# Tuning a minibinder against an EthD domain protein

The target is an EthD domain-containing protein from the leotiomyceta fungi: MATERQLVCLTILSYRRAEISEQSYRDYMLNTHAPLVGKLLEKYGVLQWTMSHNTSMTRPMTDALHDEQFIYTADYHSVVQFVLPDIECFAKMQEDPFYVDNIKPDHERFADTEKSKFMVGYYTKLMEDGQFLWPVAG

The starting minibinder has 69 residues: SPSDMTPEEIAELAKKVLGDQAAEALSDPKQFVFNQTVEELHEIAKKLKKLGVSIFEFLEALLKFAKNQ

The two are predicted to dock like this:
Amino acid sequence: MATERQLVCLTILSYRRAEISEQSYRDYMLNTHAPLVGKLLEKYGVLQWTMSHNTSMTRPMTDALHDEQFIYTADYHSVVQFVLPDIECFAKMQEDPFYVDNIKPDHERFADTEKSKFMVGYYTKLMEDGQFLWPVAG
Amino acid sequence: SPSDMTPEEIAELAKKVLGDQAAEALSDPKQFVFNQTVEELHEIAKKLKKLGVSIFEFLEALLKFAKNQ
Repeated sequence: MATERQLVCLTILSYRRAEISEQSYRDYMLNTHAPLVGKLLEKYGVLQWTMSHNTSMTRPMTDALHDEQFIYTADYHSVVQFVLPDIECFAKMQEDPFYVDNIKPDHERFADTEKSKFMVGYYTKLMEDGQFLWPVAG
Repeated sequence: SPSDMTPEEIAELAKKVLGDQAAEALSDPKQFVFNQTVEELHEIAKKLKKLGVSIFEFLEALLKFAKNQ
């Protein structure tokens, strides 16, 4: 059936393991974990992948934004997002033997997985490279 | 542990697992990974598993080797 599909965004909200520094956490995720995960994400059709790391350098930026509407801050150490044409792409990836045998166990090297949270929402891009994108139905 | 390997031990592990591709992987590990398919990476991972090494530990060792060269 040829219809426009609503994109979804999977968000994973994570904490680093207590025994590693924030620098080691970010460095491992970007330089060791991501290069191998990225190959699998390409295979399963993930459209975008981003990481945002909450560090001692960015916390003052967060604190500078407090006002009467920006009262509470979150304390996750990282927020990771995947934009997908269908959540089943991610689910199929999680069944891949490379994921099961290699990717999943590697999460324990850097993440306190028991504290991680996740959610799926609809994805709409409203700004790209500084340009406002009026949302249009395709 | 792979994190404690000398450069010589890293090179021997790479040769054992990758054969003729070892030189490529030791000189530019990130490009080597980018050039592989998932299926090729999985075969490498299976060989490493028989040696008690994760593919992530292997990549760390390669990156350490490349940095010290």

The site is mostly helical. One stretch of the target, from Y28 to K43, presents nonpolar P35, L36 and L40 among polar and charged neighbors. A second, from D96 to R109, includes F98, D101, N102 and D106. The binder meets them with its helices 3, 4 and 5 and a short loop.

All structures and binding outcomes here are computational estimates, and none has been measured. Each trial makes its mutations in the parent, the best binder design so far, and is compared with it.

## Around binder positions 55 and 56

### Trial 1

Problem: What happens with F to Y at position 56 and L to M at position 59?

Solution: The variant is a much poorer predicted binder. Y56 keeps the old ring's neighbors, target T32, H33, L36, N102, I103 and D106, and M59 still meets target T32, P35 and L36. Binder I55 loses target F98 while binder L63 reaches target N31. These small shifts hardly explain the drop, though burying a hydroxyl may be costly.

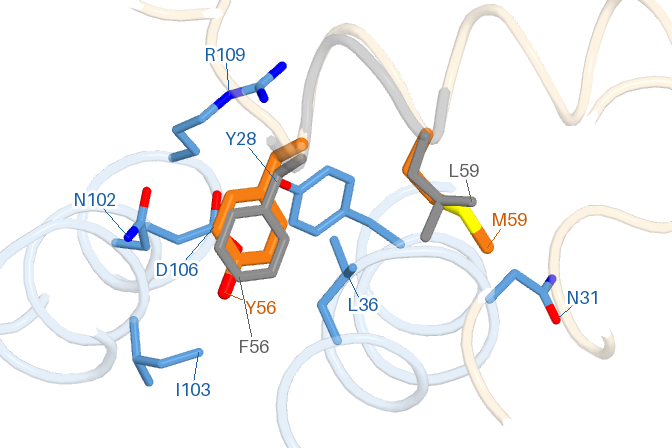
F to Y at 56 and L to M at 59 near target L36, N102 and D106, with old side chains gray, new ones orange and target residues blue. In every panel, a dashed line is a polar contact in that particular model; the text counts only contacts that most of the models share.

### Trial 2

Problem: How about V to W at position 33 with F to L at position 56?

Solution: The calculation strongly disfavors the pair and cannot place the binder reliably. In the parent, V33 rests against target P35 and L36. Tryptophan may crowd that spot, or leucine may underfill the space left by binder F56.

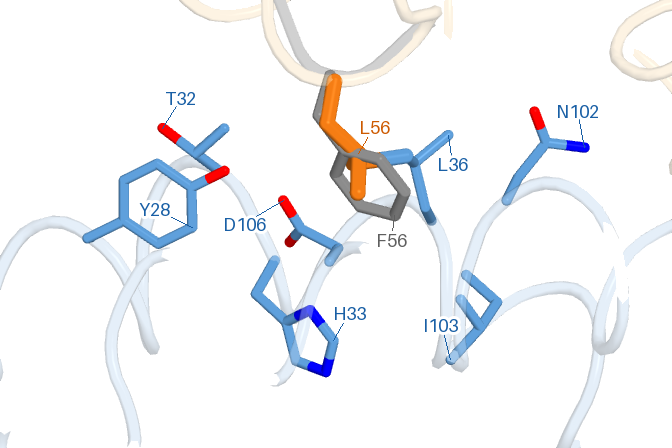
F to L at 56 beside target T32, H33 and L36.

### Trial 3

Problem: What follows from V to Q at position 38, L to F at 41 and F to M at 56?

Solution: Predicted binding is far poorer, with no dependable bound structure. Binder V38 and L41 both lie against target K39 and F98 in the parent. Adding polarity and bulk there while removing the ring at 56 leaves several possible causes.

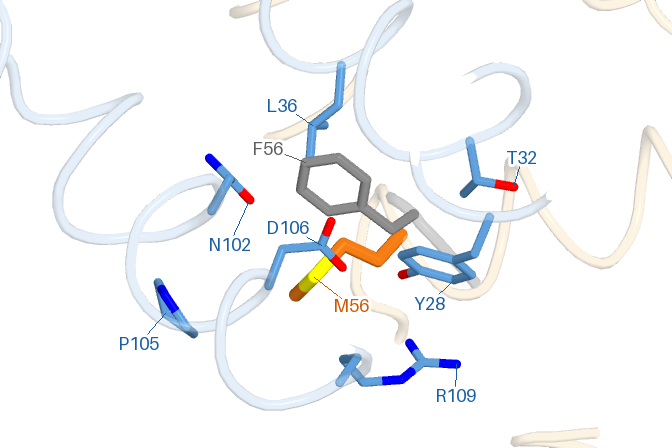
F to M at 56 among target T32, L36, N102 and D106.

### Trial 4

Problem: What about V to A at position 38, K to R at 49 and E to L at 57?

Solution: The calculation rates this about level with the parent, which stays. A38 keeps target K39, L40 and K43 but loses F98, as does binder L41. Meanwhile binder A45 picks up that ring, R49 hydrogen-bonds to the backbone of target D101, and L57 leans on target R109. Gains and losses may cancel.

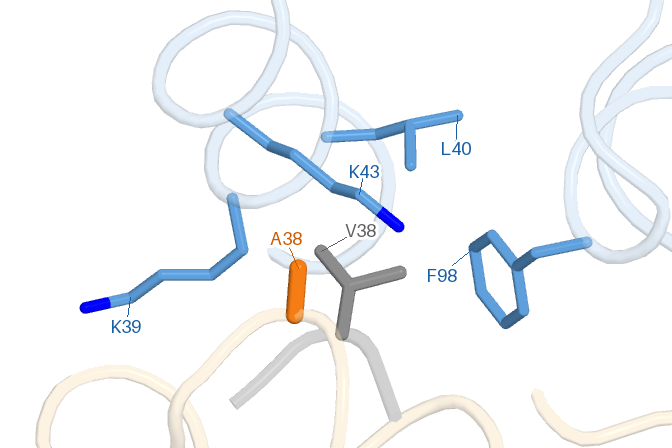
V to A at 38 facing target K39, L40, K43 and F98.

### Trial 5

Problem: How does the design take K to Q at position 30 and I to D at 55?

Solution: It becomes a far poorer predicted binder, and its placement is uncertain. Binder K30 only grazes target N31, whereas binder I55 nestles against target L36, F98 and N102. The likelier problem is aspartate, whose charge would give up water for largely greasy surroundings.

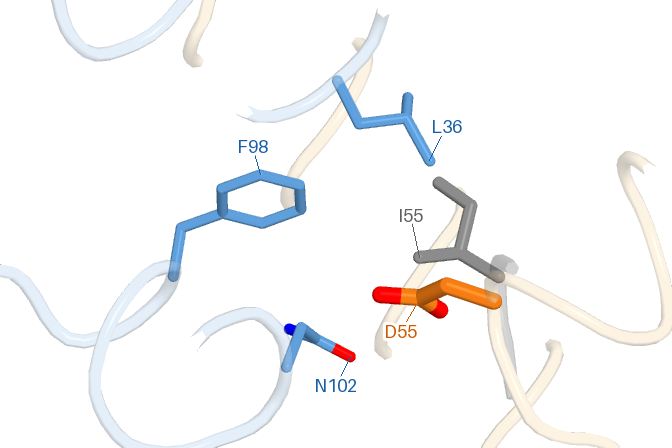
I to D at 55, overlaid on the parent's pose, with target L36, F98 and N102.

### Trial 6

Problem: What comes of E to R at position 39, F to L at 56 and E to K at 57?

Solution: The set is heavily disfavored by the calculation, which finds no trustworthy arrangement. Binder E39 forms a salt bridge with target K43, and binder E57 lies near target R109. Both charge reversals could bring repulsion, on top of losing the ring at 56.

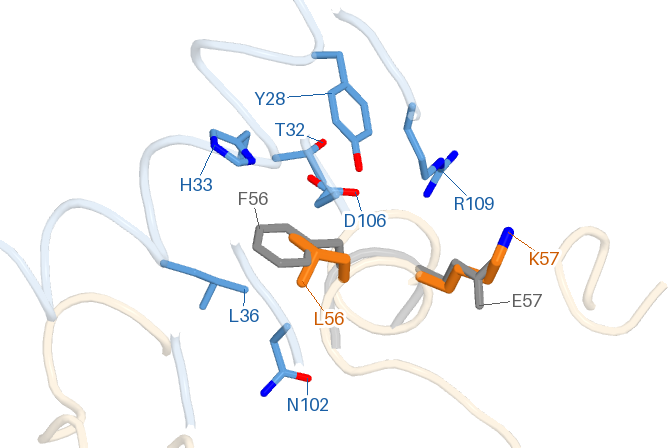
F to L at 56 and E to K at 57 near target L36, D106 and R109.

### Trial 7

Problem: And I to E at position 55 with F to V at 56?

Solution: This is a much poorer predicted binder, without a reliable docking position. Both original side chains cover target L36 and N102. A charge beside a much smaller residue plausibly leaves that surface poorly covered.

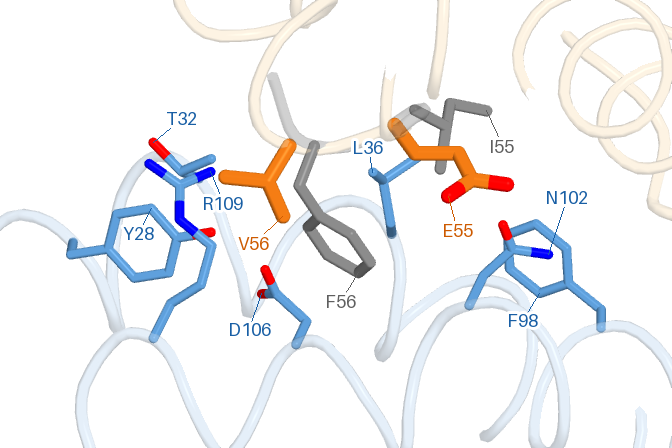
I to E at 55 and F to V at 56, overlaid on the parent's pose, with target L36, F98 and N102.

## The rim at target N31 and the nearby core

### Trial 8

Problem: What do F to H at position 34 and L to Q at 63 do?

Solution: The calculation favors them, and both carry forward into a new parent. H34 retains the backbone hydrogen bond to target K39, which needs no particular side chain. Where leucine only brushed target N31 and T32, Q63 hydrogen-bonds to the N31 backbone. Binder K30 also settles against target N31 and P35. An amide seems to suit this polar rim, although neither mutation is tested alone.

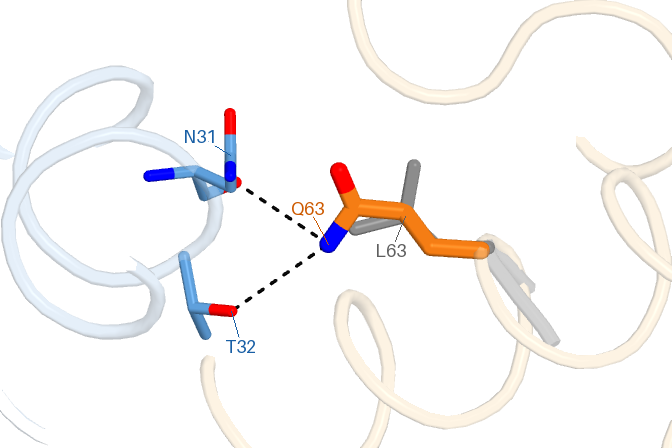
L to Q at 63 next to target N31 and T32.

### Trial 9

Problem: How do L to F at position 41, L to F at 59 and Q to N at 63 fare?

Solution: Together they make a far poorer predicted binder. Both rings keep the leucines' partners, and N63 still bonds to the backbone of target N31. However, binder K30 loses target N31 and P35, including a hydrogen bond to N31. The extra bulk may shift how the binder sits.

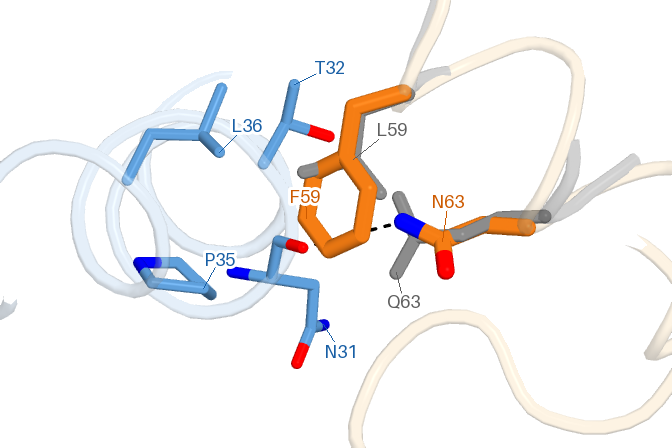
L to F at 59 and Q to N at 63 with target N31, T32, P35 and L36.

### Trial 10

Problem: What if leucine goes in three times, with K to L at position 30, I to L at 55 and E to L at 57?

Solution: Predicted binding is essentially unchanged, and the parent stays. L30 keeps target P35 but drops N31, while L55 keeps target L36 and F98 but drops N102. L57 meets target R109, whose salt bridge with binder E60 disappears. Position 55 appears to tolerate a similar hydrophobic residue.

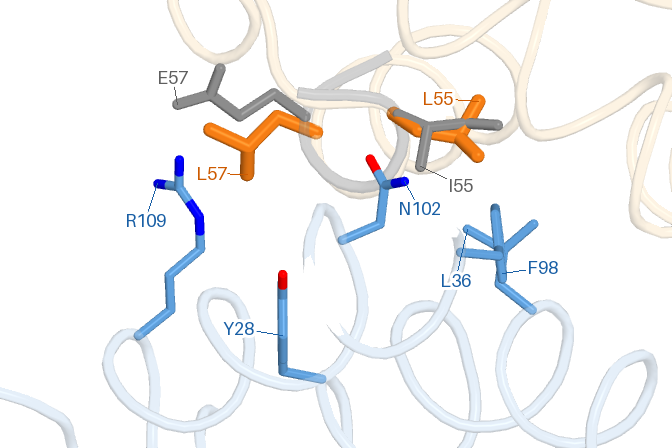
I to L at 55 and E to L at 57 near target L36, F98 and R109.

### Trial 11

Problem: What is the effect of L to F at position 41 with E to K at 57?

Solution: The calculation strongly disfavors this variant. F41 still meets target L36, K39 and F98, but K57 puts a positive charge near target R109. Binder V33 gains contact with target K39, while binder K30 loses target N31 and P35, as in trial 9. That shared loss hints that F41 tilts the binder, and repulsion may add to the cost.

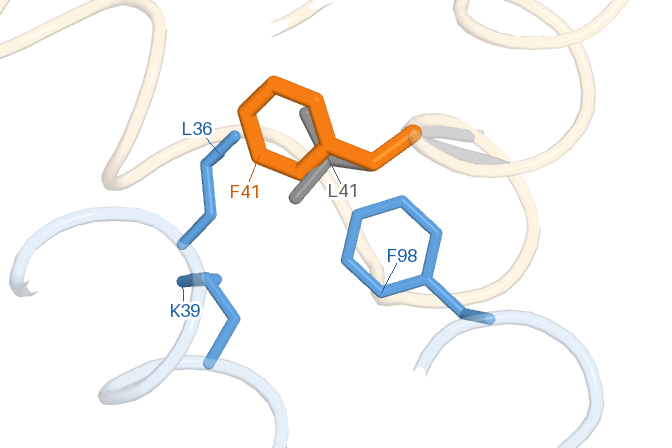
L to F at 41 against target L36, K39 and F98.

### Trial 12

Problem: Where do F to Y at position 56 and Q to V at 63 lead?

Solution: They give a much poorer predicted binder. Y56 keeps its neighbors and adds a hydrogen bond to the backbone of target H33. Valine cannot reproduce glutamine's bond to target N31 and makes no lasting contact, and binder K30 lies less snugly against the target. The new bond evidently does not offset the costs.

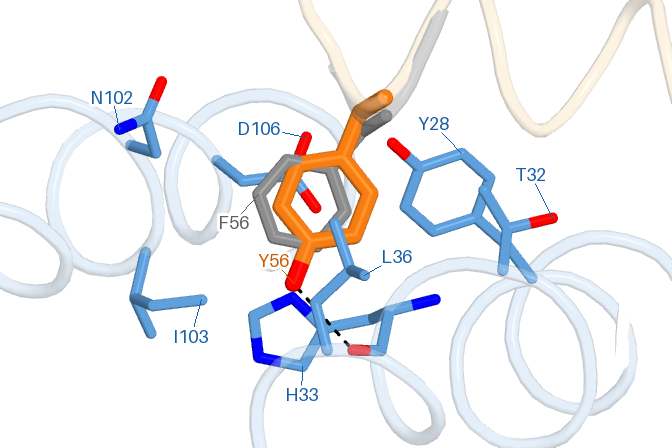
F to Y at 56 among target T32, H33, L36 and I103.

## Binder helices 3 and 4

### Trial 13

Problem: What happens with V to D at position 33, H to T at 42 and I to E at 55?

Solution: These are strongly disfavored by the calculation, and no convincing complex emerges. Binder V33 and I55 both touch target L36 in the parent, so two acids probably make a poor cover for it. Threonine also offers less surface than binder H42 does to target P97 and F98.

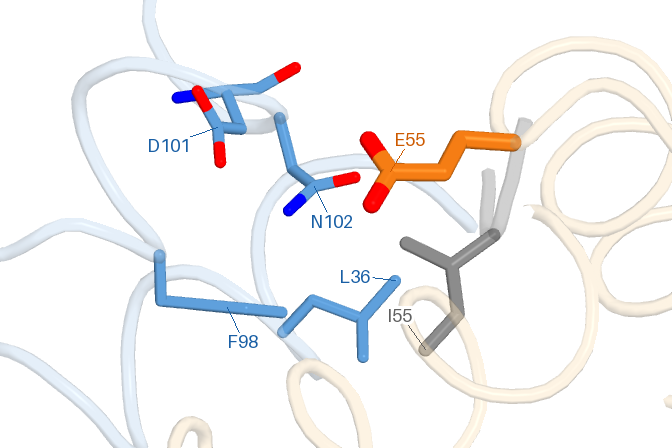
I to E at 55, overlaid on the parent's pose, with target L36, F98, D101 and N102.

### Trial 14

Problem: How about K to F at position 30, H to Q at 42 and L to F at 59?

Solution: This is a better predicted binder, and it becomes the parent with all three mutations. Q42 stays against target P97 and F98 and adds hydrogen bonds to D101 and N102, a natural role for an amide that can both donate and accept. F30 gives up target N31 but keeps P35. F59 covers target T32, P35 and L36, so it need not have caused the drop in trial 9. The credit cannot be divided.

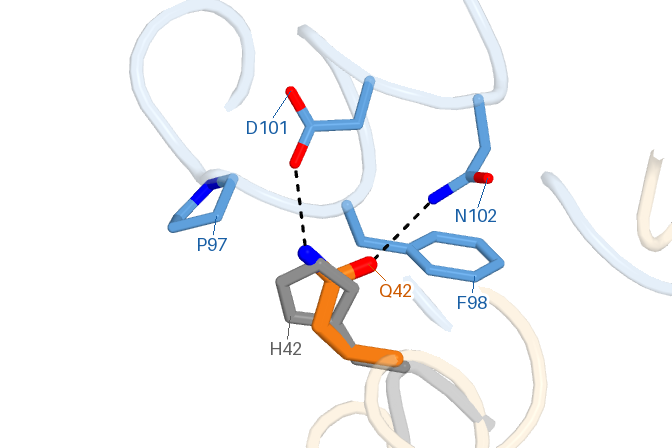
H to Q at 42 with target P97, F98, D101 and N102.

### Trial 15

Problem: What follows from V to K at position 33, E to W at 60 and Q to N at 63?

Solution: Predicted binding is much poorer. K33 brings a charge to target P35 and L36. W60 loses glutamate's contact with target Y28 and its salt bridge to R109, and N63 makes no hydrogen bond to target N31. Binder F30 and F59 both leave target P35, suggesting that this whole side lifts away.

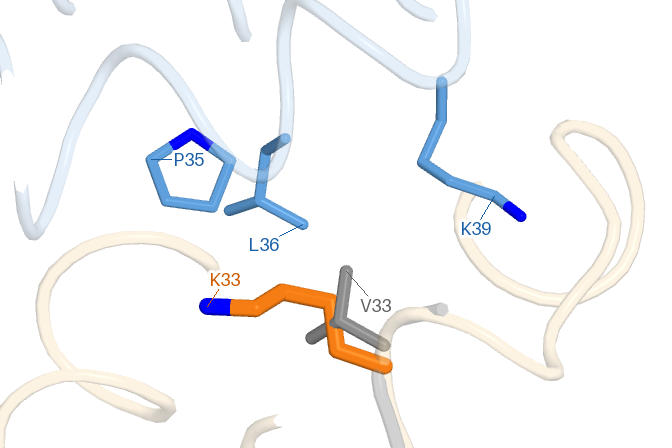
V to K at 33 near target P35, L36 and K39.

## Across target L36 and F98

### Trial 16

Problem: How do V to I at position 33 and F to Y at 56 fare?

Solution: The pair is disfavored by the calculation. I33 keeps valine's contacts with target L36 and K39. Y56 again bonds to the backbone of target H33 but loses N102, and binder F59 loses target L36. All three tyrosine variants fall behind their parents, suggesting that the hydroxyl fits poorly, though it never appears alone.

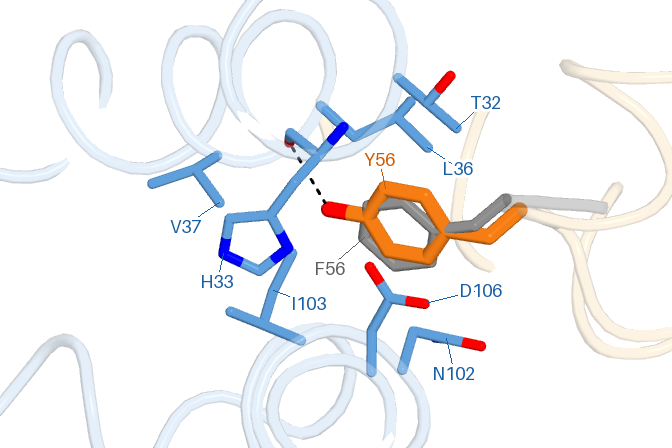
F to Y at 56 beside target H33, L36, N102 and D106.

### Trial 17

Problem: What comes of L to F at position 41 with I to Q at 55?

Solution: The result is a far poorer predicted binder that cannot be positioned with confidence. Both original residues touch target L36 and F98. Crowding that patch from one side while making the other polar could spoil the fit, even without a charge.

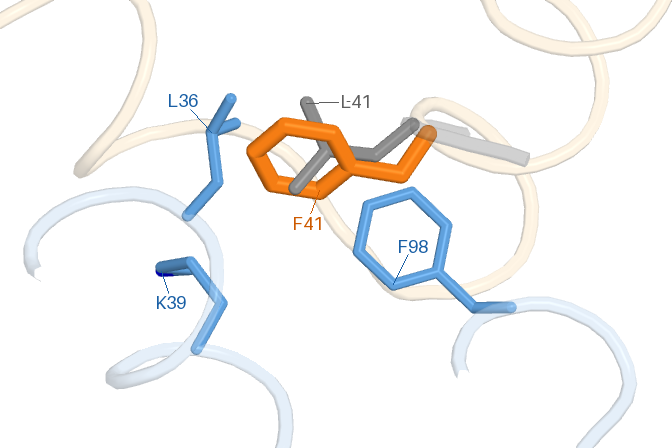
L to F at 41, overlaid on the parent's pose, with target L36, K39 and F98.

### Trial 18

Problem: What about V to Y at position 38, Q to T at 42 and F to R at 56?

Solution: The calculation heavily disfavors them. New polar links appear: Y38 hydrogen-bonds to target D96, and R56 forms a salt bridge with target D106. But R56 abandons target T32, H33, L36, N102 and I103 and approaches the like-charged R109. T42 loses the bonds to target D101 and N102, and binder E39 loses its bridge to target K43. The new links apparently cannot replace all this.

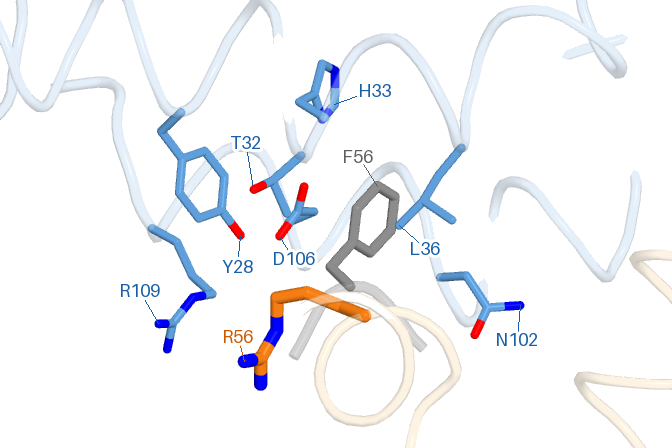
F to R at 56 with target L36, D106 and R109.

### Trial 19

Problem: What do E to W at position 57 and F to D at 59 do?

Solution: They yield a much poorer predicted binder. W57 finds no consistent partner. D59 only skims target N31, T32 and L36, where phenylalanine covered T32, P35 and L36. Trading that nonpolar cover for a charge is the likelier cause.

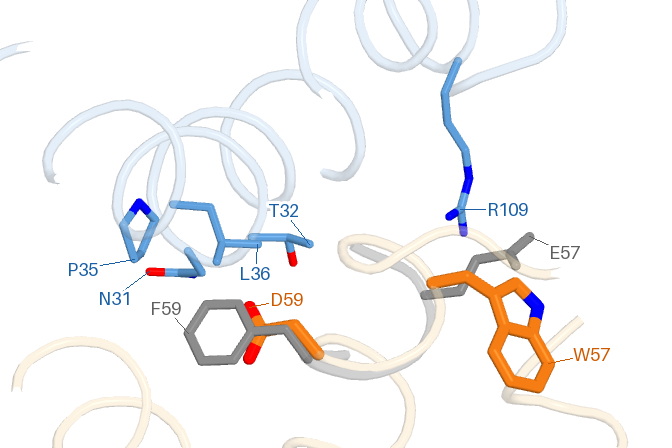
F to D at 59 and E to W at 57 near target P35, L36 and R109.

## What this target wants from a binder

The best design comes from trial 14: SPSDMTPEEIAELAKKVLGDQAAEALSDPFQFVHNQTVEELQEIAKKLKKLGVSIFEFFEALQKFAKNQ

It carries F30, H34, Q42, F59 and Q63. It is a far better predicted binder than the starting design, and its interface is modelled with confidence.

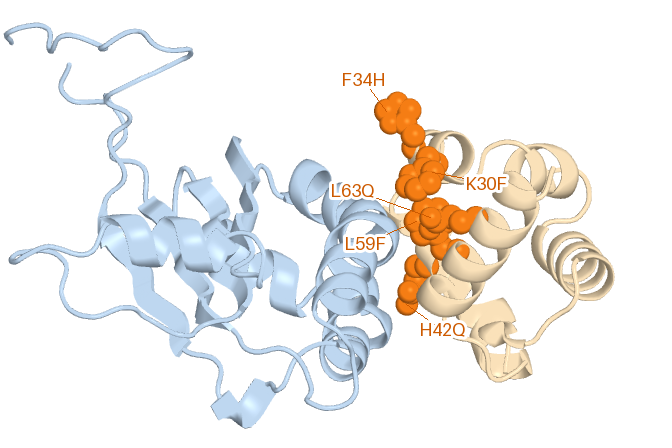
The final complex, with the target pale blue, the binder pale orange and side chains changed from the start as orange spheres.

Mutations always come in groups here, so preferences at single positions are inferences. The predictions favor a nonpolar core around target P35, L36 and F98. On the binder, that means phenylalanine at 56, leucine at 41, isoleucine or leucine at 55, leucine or phenylalanine at 59, and small hydrophobic residues at 33 and 38.

At the edges they favor polar partners: binder Q42 for target D101 and N102, Q63 for the target N31 backbone, and E39 and E60 for target K43 and R109. Binder positions 34 and 36 hold target K39 through backbone hydrogen bonds, while position 30 accepts several side chains.

The predictions argue against replacing binder F56, enlarging 41 to phenylalanine, making 55 polar, putting charges at 33 or 59, and placing positive residues near target R109. An extra hydrogen bond looks most useful when it leaves the nonpolar core intact.